The binder covers a helical surface on the C-terminal domain of a Chryseobacterium protein annotated as the chromosomal replication initiator DnaA. A hydrophobic patch lies beside a long, polar helix face rich in charged side chains.

Target sequence: MSDKSSVLKKVKKIVSTEVGITGAELVSQCRKQEFVYARMIFTCICNKRFGITQKEIAEYLKLKQPMISLYLSNTVKDLQHNERFRRKYNACYDRLNKLEEFHDKIEARNRILSK

Starting antibody Fv: VH: QVQLVQSGAEVKKPGASVKVSCKASGYTLTRYNMVWVRQAPGQGLEWMGDLMPMFGIIFYSENFKGRVTMTRDTSTSTVYMELSSLRSEDTAVYYCARRPPALGPLTHWGQGTLVTVSS VL: DIQMTQSPSSLSASVGDRVTITCQASQDIDKYLSWYQQKPGKAPKLLIYYADRLEDGVPSRFSGSGSGQDYTLTISSLQPEDFATYYCLQSYSTTSTFGQGTKLEIK

Folding the sequences together gives this model.
Amino acid sequence: MSDKSSVLKKVKKIVSTEVGITGAELVSQCRKQEFVYARMIFTCICNKRFGITQKEIAEYLKLKQPMISLYLSNTVKDLQHNERFRRKYNACYDRLNKLEEFHDKIEARNRILSK
Amino acid sequence: QVQLVQSGAEVKKPGASVKVSCKASGYTLTRYNMVWVRQAPGQGLEWMGDLMPMFGIIFYSENFKGRVTMTRDTSTSTVYMELSSLRSEDTAVYYCARRPPALGPLTHWGQGTLVTVSS
Amino acid sequence: DIQMTQSPSSLSASVGDRVTITCQASQDIDKYLSWYQQKPGKAPKLLIYYADRLEDGVPSRFSGSGSGQDYTLTISSLQPEDFATYYCLQSYSTTSTFGQGTKLEIK
């Protein structure tokens, strides 16, 4: 529970920053293109990278679960055909990868130092 | 820790197909792109395509005119490149390489797979 | 596709020389350019990414510069192990493009 809540907050911050909107705008009901793109990227990362269920994402975003399924399918289409969306999506994933690589280096150093 | 291990050398006749594998370890395959690059003897590096493994989305080089197919198997952390209708000029070393999603460099490379096409 | 024109195609130099290799893109690639070193029989090795950032473990005699369409790799004092072929790669678009390479040979 708190682990999933922590992930949702982290992903919201990363995605909102990379898209150039606020966290409040990301979780809002506003249908501006950049907000919808942010929700789609957020949904994809939470579901596909962190295993958070579509139901849990729907509850967090205050959306119906069919909308979450639509976000996932539209993400695949936009990754293929929409350069602007693809760049933002890729920037979010790269930031997550860099954070994980940094964390892994810290953990490896701590094991060496604690011997 | 990140390793890309490719399948062994192959000898093929013109008109045949070849399928080269690249097994990734030390990271989650779906978090990075996988790129295929080839190099004919004495020649430069040639980009063949970029695979986004999460969804199997691929951006192919036009230079291969639909002769290349890239696939992945996330359960075995392996990607594949298949080149069909082989010609003698397809004789080359084929490399897989990992790329960060955000327009990044090719940071980790496989050892290369020599494909020889001769009559 | 974005065309990458690398210069020179080959170069002879002596140990200790300063060497400069350039890449020109057919359009602005916003520093999404990386440099690779390749020795015979081996996979390429990343040297520089994002035009001017040194990859970990690469000697500081290697440096990169440039923006827009024009990019440069510099080796400040050539060492014996630096005789190799060098490539640039643009990663600005989904259809990445290598330069044709620069073979650096011992004079």
């Amino acid at each position: 529970m708190s682990d999933k809540s922590s992930v949702l907050k982290k992903v919201k911050k990363i995605v909102s920053t990379e898209v150039g909107i606020t966290g409040a705008e990301l979780v809002s009901q506003c249908r501006k293109q950049e907000f919808v793109y942010a929700r789609m990227i957020f949904t994809c990362i939470c579901n596909k990278r962190f295993g958070i269920t579509q139901k849990e994402i729907a509850e967090y975003l205050k959306l119906k679960q069919p909308m979450i399924s639509l976000y996932l399918s539209n993400t695949v289409k936009d990754l293929q055909h929409n350069e602007r969306f693809r760049r933002k999506y890729n920037a979010c994933y790269d930031r997550l990868n860099k954070l994980e690589e940094f964390h892994d280096k810290i953990e490896a150093r701590n094991r060496i130092l604690s011997k | 820790q990140v390793q890309l291990v490719q399948s062994g050398a192959e000898v093929k006749k013109p008109g045949a197909s070849v399928k080269v594998s690249c097994k990734a370890s030390g990271y989650t395959l779906t978090r990075y792109n996988m790129v295929w690059v080839r190099q004919a003897p004495g020649q430069g590096l040639e980009w063949m395509g970029d695979l986004m493994p999460m969804f199997g989305i691929i951006f192919y080089s036009e230079n291969f005119k639909g002769r290349v197919t890239m696939t992945r198997d996330t359960s075995t952390s392996t990607v594949y490149m298949e080149l069909s209708s082989l010609r003698s000029e397809d004789t080359a070393v084929y490399y897989c390489a990992r790329r960060p999603p955000a327009l990044g460099p090719l940071t980790h490379w496989g050892q290369g797979t020599l494909v020889t096409v001769s009559s | 596709d974005i065309q990458m024109t690398q210069s020179p195609s080959s170069l002879s130099a002596s140990v200790g020389d300063r060497v400069t290799i350039t890449c020109q893109a057919s359009q602005d690639i916003d520093k999404y350019l990386s440099w690779y070193q390749q020795k015979p029989g081996k996979a390429p090795k990343l040297l520089i990414y994002y035009a001017d950032r040194l990859e970990d473990g690469v000697p500081s005699r290697f440096s990169g510069s440039g923006s827009g369409q024009d990019y440069t790799l510099t080796i400040s004092s050539l060492q014996p192990e630096d005789f190799a072929t060098y490539y640039c790669l643009q990663s600005y678009s989904t259809t990445s493009t290598f330069g044709q390479g620069t073979k650096l040979e011992i004079k």

Every verdict on binding comes from a prediction, and the structures too are computed rather than measured. Numbering is sequential along each chain. Binder residues carry VH or VL, and unprefixed residues belong to the target.

## Mutant 1: VH R31Y

With VH R31Y, the binder is predicted to bind more strongly than the starting design. In CDR-H1, the arginine forms a salt bridge with E100 but lies against the similarly charged R49. Tyrosine gives up the bridge while keeping the contact with R49 and the backbone hydrogen bond to N97. A neutral ring may be a better neighbour for R49. This mutant becomes the current lead.

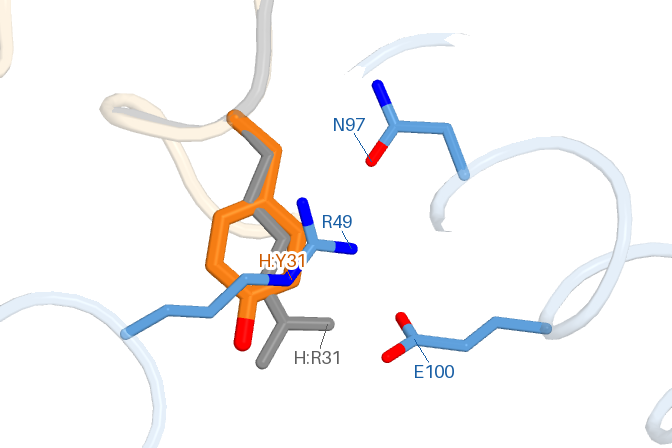
VH R31Y beside R49, N97 and E100, with the old side chain gray, the new one orange and target residues blue. These views use one predicted model apiece and draw its polar contacts as dashes; the description keeps to bonds found in a majority of the models.

## Mutant 2: VH M54Q and VH P100Y

Together, VH M54Q and VH P100Y appear to raise predicted affinity. Glutamine in CDR-H2 rests against K48, as methionine does. In CDR-H3, proline only grazes D94, whereas tyrosine lies against D94 and N97 and hydrogen bonds to the backbone of D94 and K98. Nearby, VH A102 gains a backbone hydrogen bond to D94, while VH P101 lets go of N90 and Y93. Neither change can be credited alone, and both enter the current lead.

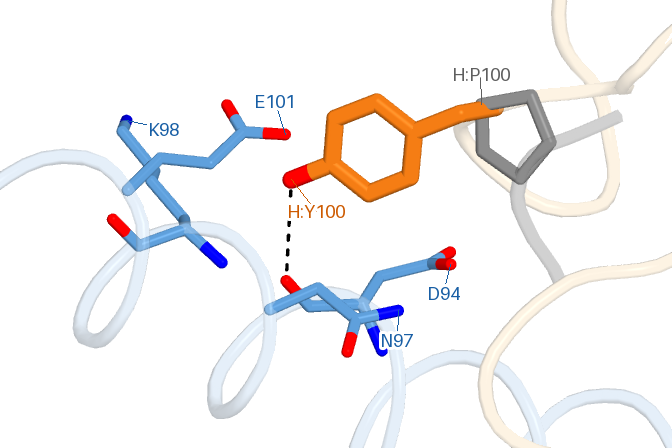
VH P100Y with D94, N97, K98 and E101.

## Mutant 3: VH Y31K and VH Y100S

The mutant carrying VH Y31K and VH Y100S is expected to roughly match the affinity of the current lead. Lysine restores both the E100 salt bridge and the positive charge near R49, while serine keeps only a faint contact with D94. The changes may offset each other, or the tyrosines may matter less than their contacts suggest, so charge repulsion is at best a partial account of mutant 1. Neither change is kept.

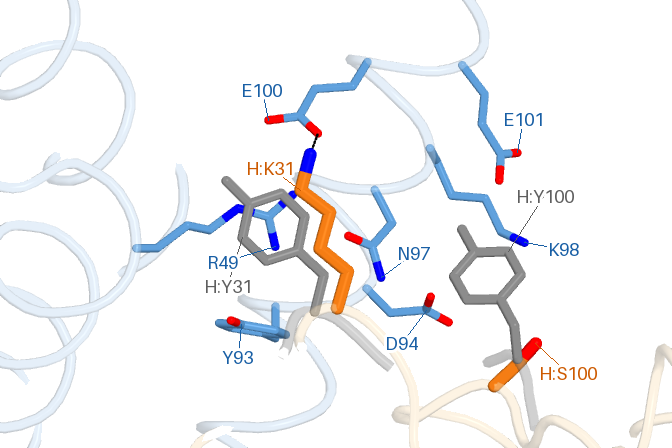
VH Y31K and VH Y100S among target residues including R49, D94, N97 and E100.

## Mutant 4: VH I57V

In the modelled complex, VH I57V binds about as favorably as the current lead. The shorter CDR-H2 side chain loses V76 but still meets L79 and Q80. VH F55 picks up T75 and the backbone of VH I58 hydrogen bonds to Q80, which may compensate. Isoleucine stays.

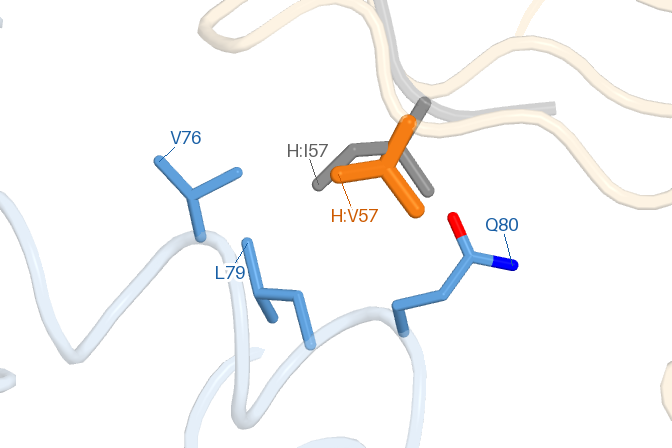
VH I57V with V76, L79 and Q80.

## Mutant 5: VH Q54E and VH P101H

With VH Q54E and VH P101H, predicted binding is far weaker than in the current lead. The new residues keep their predecessors' contacts, with K48 and D94 respectively. However, hydrogen bonds disappear between VH Y100 and the D94 backbone, and between VL T94 and R86. Losing proline may reshape CDR-H3, although the added negative charge could also contribute. Both changes are dropped.

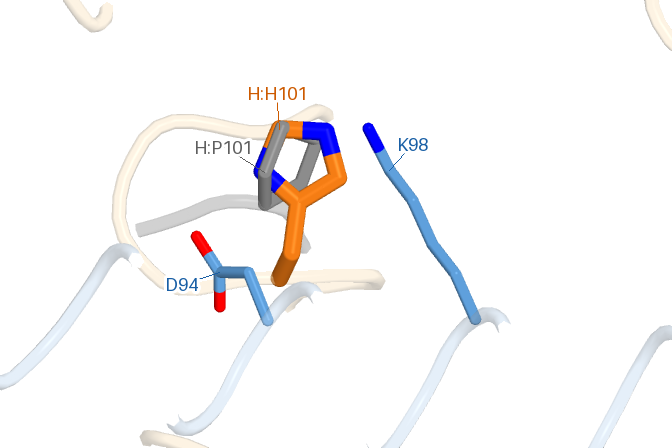
VH P101H near D94 and K98.

## Mutant 6: VH L103Q

VH L103Q seems to leave predicted affinity about where it is. The CDR-H3 leucine leans on R87, while glutamine finds no lasting partner on the target. That leucine contact therefore looks dispensable. The current lead is unchanged.

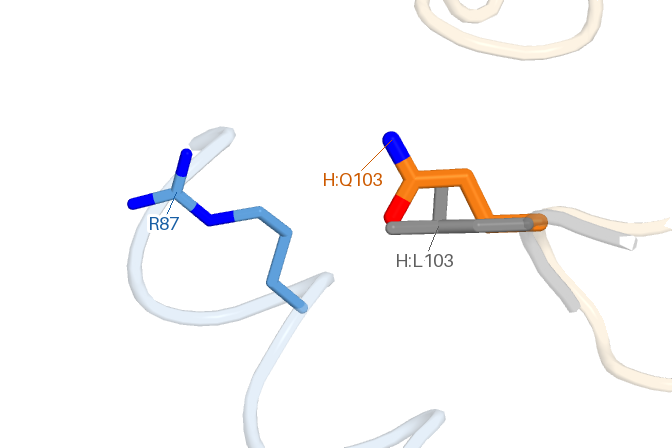
VH L103Q with R87.

## Mutant 7: VH Y32Q

The VH Y32Q mutant is expected to lose affinity. The CDR-H1 tyrosine lies against N97 and hydrogen bonds to E101, whereas glutamine merely brushes N97. VH Y100 also loses its hold on D94, and VH Q54 trades K48 for hydrogen bonds to Y89 and Y93. The ring probably supplies a reach and a flat surface that glutamine lacks, and tyrosine is retained.

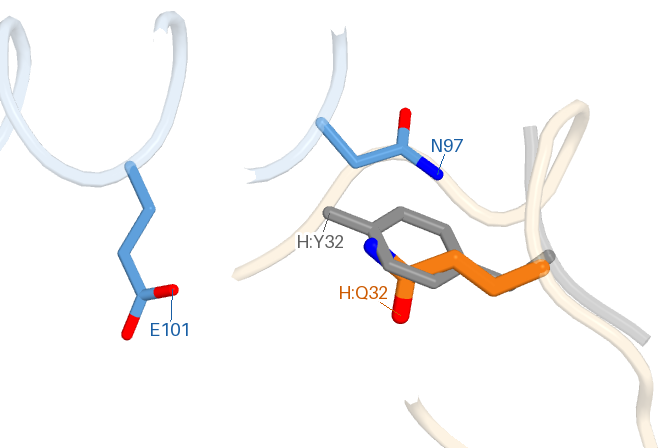
VH Y32Q beside N97 and E101.

## Mutant 8: VH P53V

Modelled with the target, VH P53V binds more favorably than the current lead. Neither residue makes steady contact from this CDR-H2 position, so the effect is presumably indirect. VH Y100 gains contact with K98 and a hydrogen bond to E101. VH F55 replaces VH M52 against Y89, and both VH Q54 and VH F55 leave K48. Removing proline's backbone constraint may let the loops settle differently. The change joins the current lead.

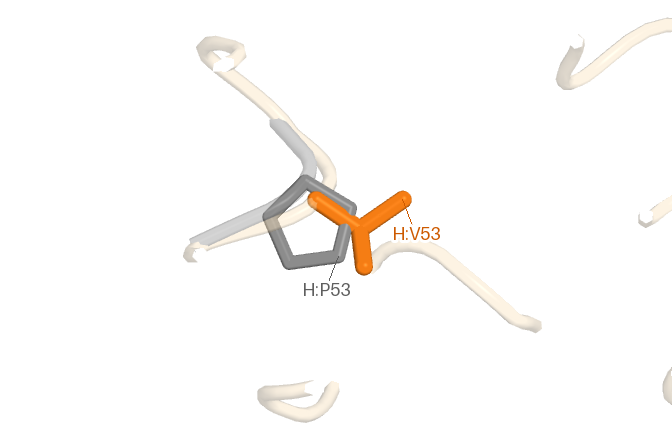
VH P53V, with no target residue near enough to be drawn.

## Mutant 9: VL Y49V

With VL Y49V, the binder is predicted to bind more weakly than the current lead. This framework tyrosine only skims K98, and valine has no stable target contact. The larger shifts are in CDR-H3: VH R98 loses its salt bridge to E101, and VH Y100 exchanges its K98 contact and E101 hydrogen bond for a bond to the D94 backbone. The framework ring may help position that loop, and it stays.

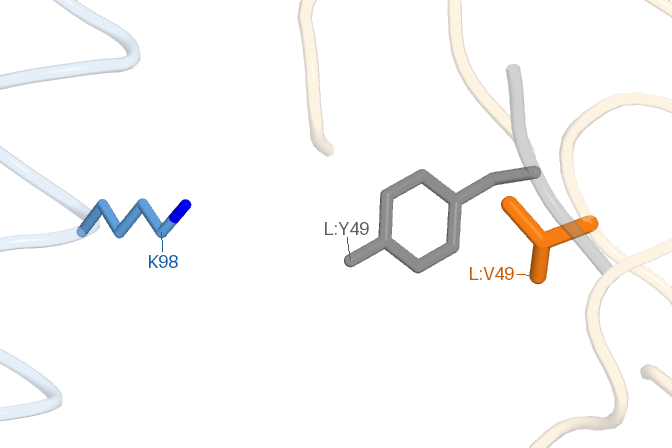
VL Y49V near K98.

## Mutant 10: VH P101I

VH P101I appears to leave predicted affinity much lower. In the current lead, proline sits against N90. Isoleucine meets D94 and K98 instead, while VH Y100 loses its packing against D94 and N97, and VH A102 leaves A91. Proline's compact, rigid ring probably holds CDR-H3 in a shape that fits the helix, which would also be consistent with mutant 5. The change is discarded.

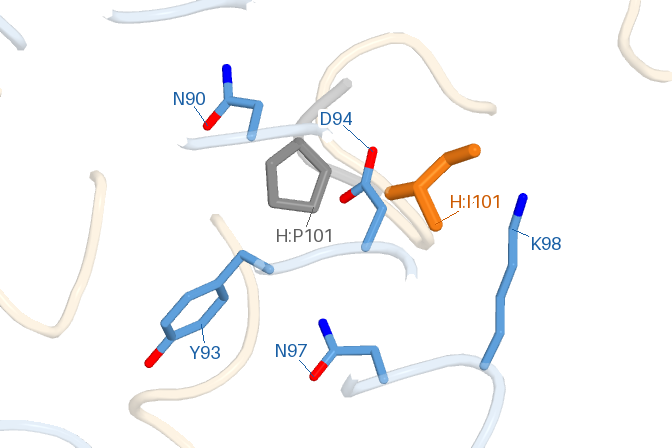
VH P101I with N90, Y93, D94, N97 and K98.

## Mutant 11: VH R98G and VH L103I

The mutant combining VH R98G and VH L103I is expected to suffer a large loss of affinity. Glycine removes the salt bridge to E101 and may loosen the base of CDR-H3. Isoleucine only grazes D94 and K98, without the backbone hydrogen bond to D94 that leucine makes in the current lead. The earlier tolerance of VH L103Q points toward the lost arginine, but a beta-branched isoleucine could itself disturb the backbone. Neither change is carried forward.

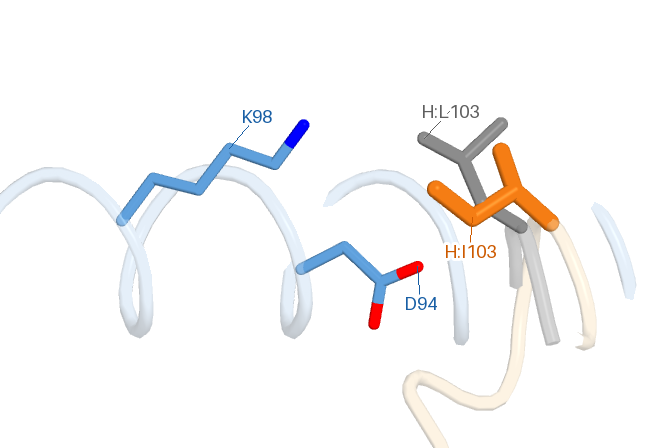
VH L103I beside D94 and K98.

## Mutant 12: VL Y92W

In the computed complex, VL Y92W binds less favorably than the current lead. Both rings lie against R87, and the CDR-L3 backbone keeps its hydrogen bond to that residue, so local contacts do not explain the result. Further away, VH R98 and VH Y100 lose their bonds to E101, and VH Y100 turns to the backbone of D94 and K98. The larger ring may shift how the Fv sits. Tyrosine stays.

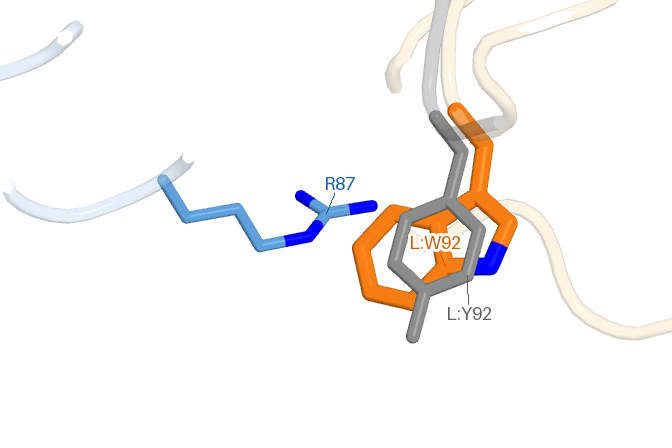
VL Y92W with R87.

## Mutant 13: VL Y92F

With VL Y92F, predicted binding is weaker than in the current lead. Phenylalanine preserves the backbone hydrogen bond to R87 but no longer rests against it, and VH Y100 again loses its K98 contact and E101 hydrogen bond. Since both a larger and a smaller ring fall short, tyrosine's particular shape and hydroxyl seem to matter, though the hydroxyl has no evident target partner. The change is not kept.

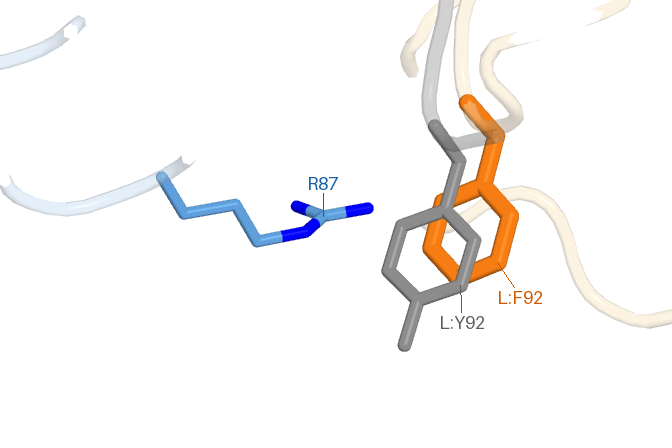
VL Y92F with R87.

## Mutant 14: VH M52S and VH A102Y

Together, VH M52S and VH A102Y seem to lower predicted affinity sharply. Serine gives up methionine's hydrophobic contact with L79. Alanine fits against N90, A91 and D94, with a backbone hydrogen bond to D94, while tyrosine reaches L79, Y89 and N90 and lacks that bond. The ring may be too bulky for the alanine's site, but its effect cannot be separated from the loss of methionine. Both changes are dropped.

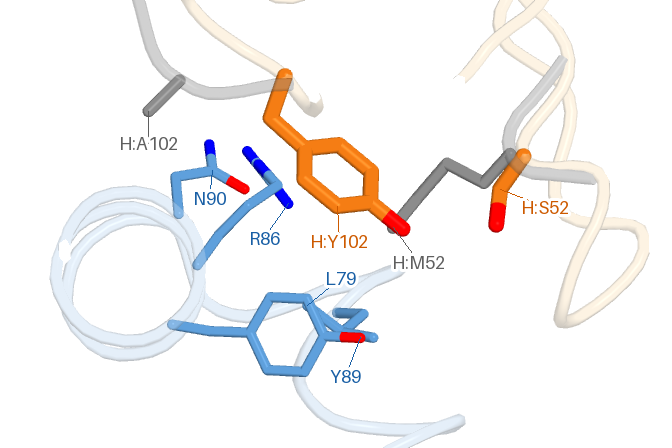
VH A102Y and VH M52S with L79, R86, Y89 and N90, the old binder overlaid on the new pose.

## The final design and what the target favors

The best design is mutant 8, which carries VH R31Y, VH P53V, VH M54Q and VH P100Y. It is predicted to bind far better than the starting design, with a confidently modelled interface.

Final sequence: VH: QVQLVQSGAEVKKPGASVKVSCKASGYTLTYYNMVWVRQAPGQGLEWMGDLMVQFGIIFYSENFKGRVTMTRDTSTSTVYMELSSLRSEDTAVYYCARRYPALGPLTHWGQGTLVTVSS VL: DIQMTQSPSSLSASVGDRVTITCQASQDIDKYLSWYQQKPGKAPKLLIYYADRLEDGVPSRFSGSGSGQDYTLTISSLQPEDFATYYCLQSYSTTSTFGQGTKLEIK

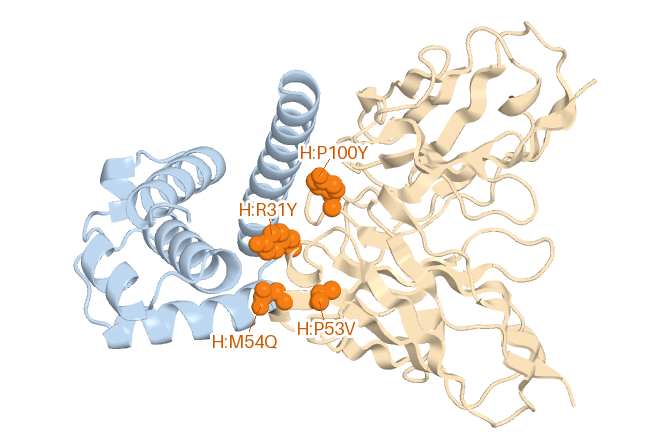
The whole final complex, with the target pale blue, the binder pale orange and side chains that differ from the start as orange spheres.

Along the polar helix, the predictions favor a ring with a hydrogen bond donor at VH Y32 and, less certainly, a positive charge at VH R98, both directed at E101. They favor rigid VH P101 against N90, followed by small VH A102, whose backbone joins that of VH L103 in bonding to D94. VH Y100 spans D94 to E101, although serine is tolerated there alongside VH Y31K. Tyrosine is preferred to arginine at VH 31, to the other aromatics tried at VL 92, and to valine at VL 49.

On the hydrophobic patch, the favored design places aromatic VH F55 against C44, V76, L79 and Y89, with nonpolar VH M52 and VH I57 at L79. VH F59 meets R86 and VL D56 pairs with K105, but like VH F55 they are untested. Valine is favored over proline at VH 53, despite making no steady contact.

The predictions leave room for VH I57V and VH L103Q, at least before VH P53V is added. They argue against replacing VH Y32, VL Y49 or VL Y92 with the residues tried, and most strongly against disturbing CDR-H3 at VH R98, VH P101 or VH A102: every large predicted loss includes a change at one of these, though only VH P101 is tested alone.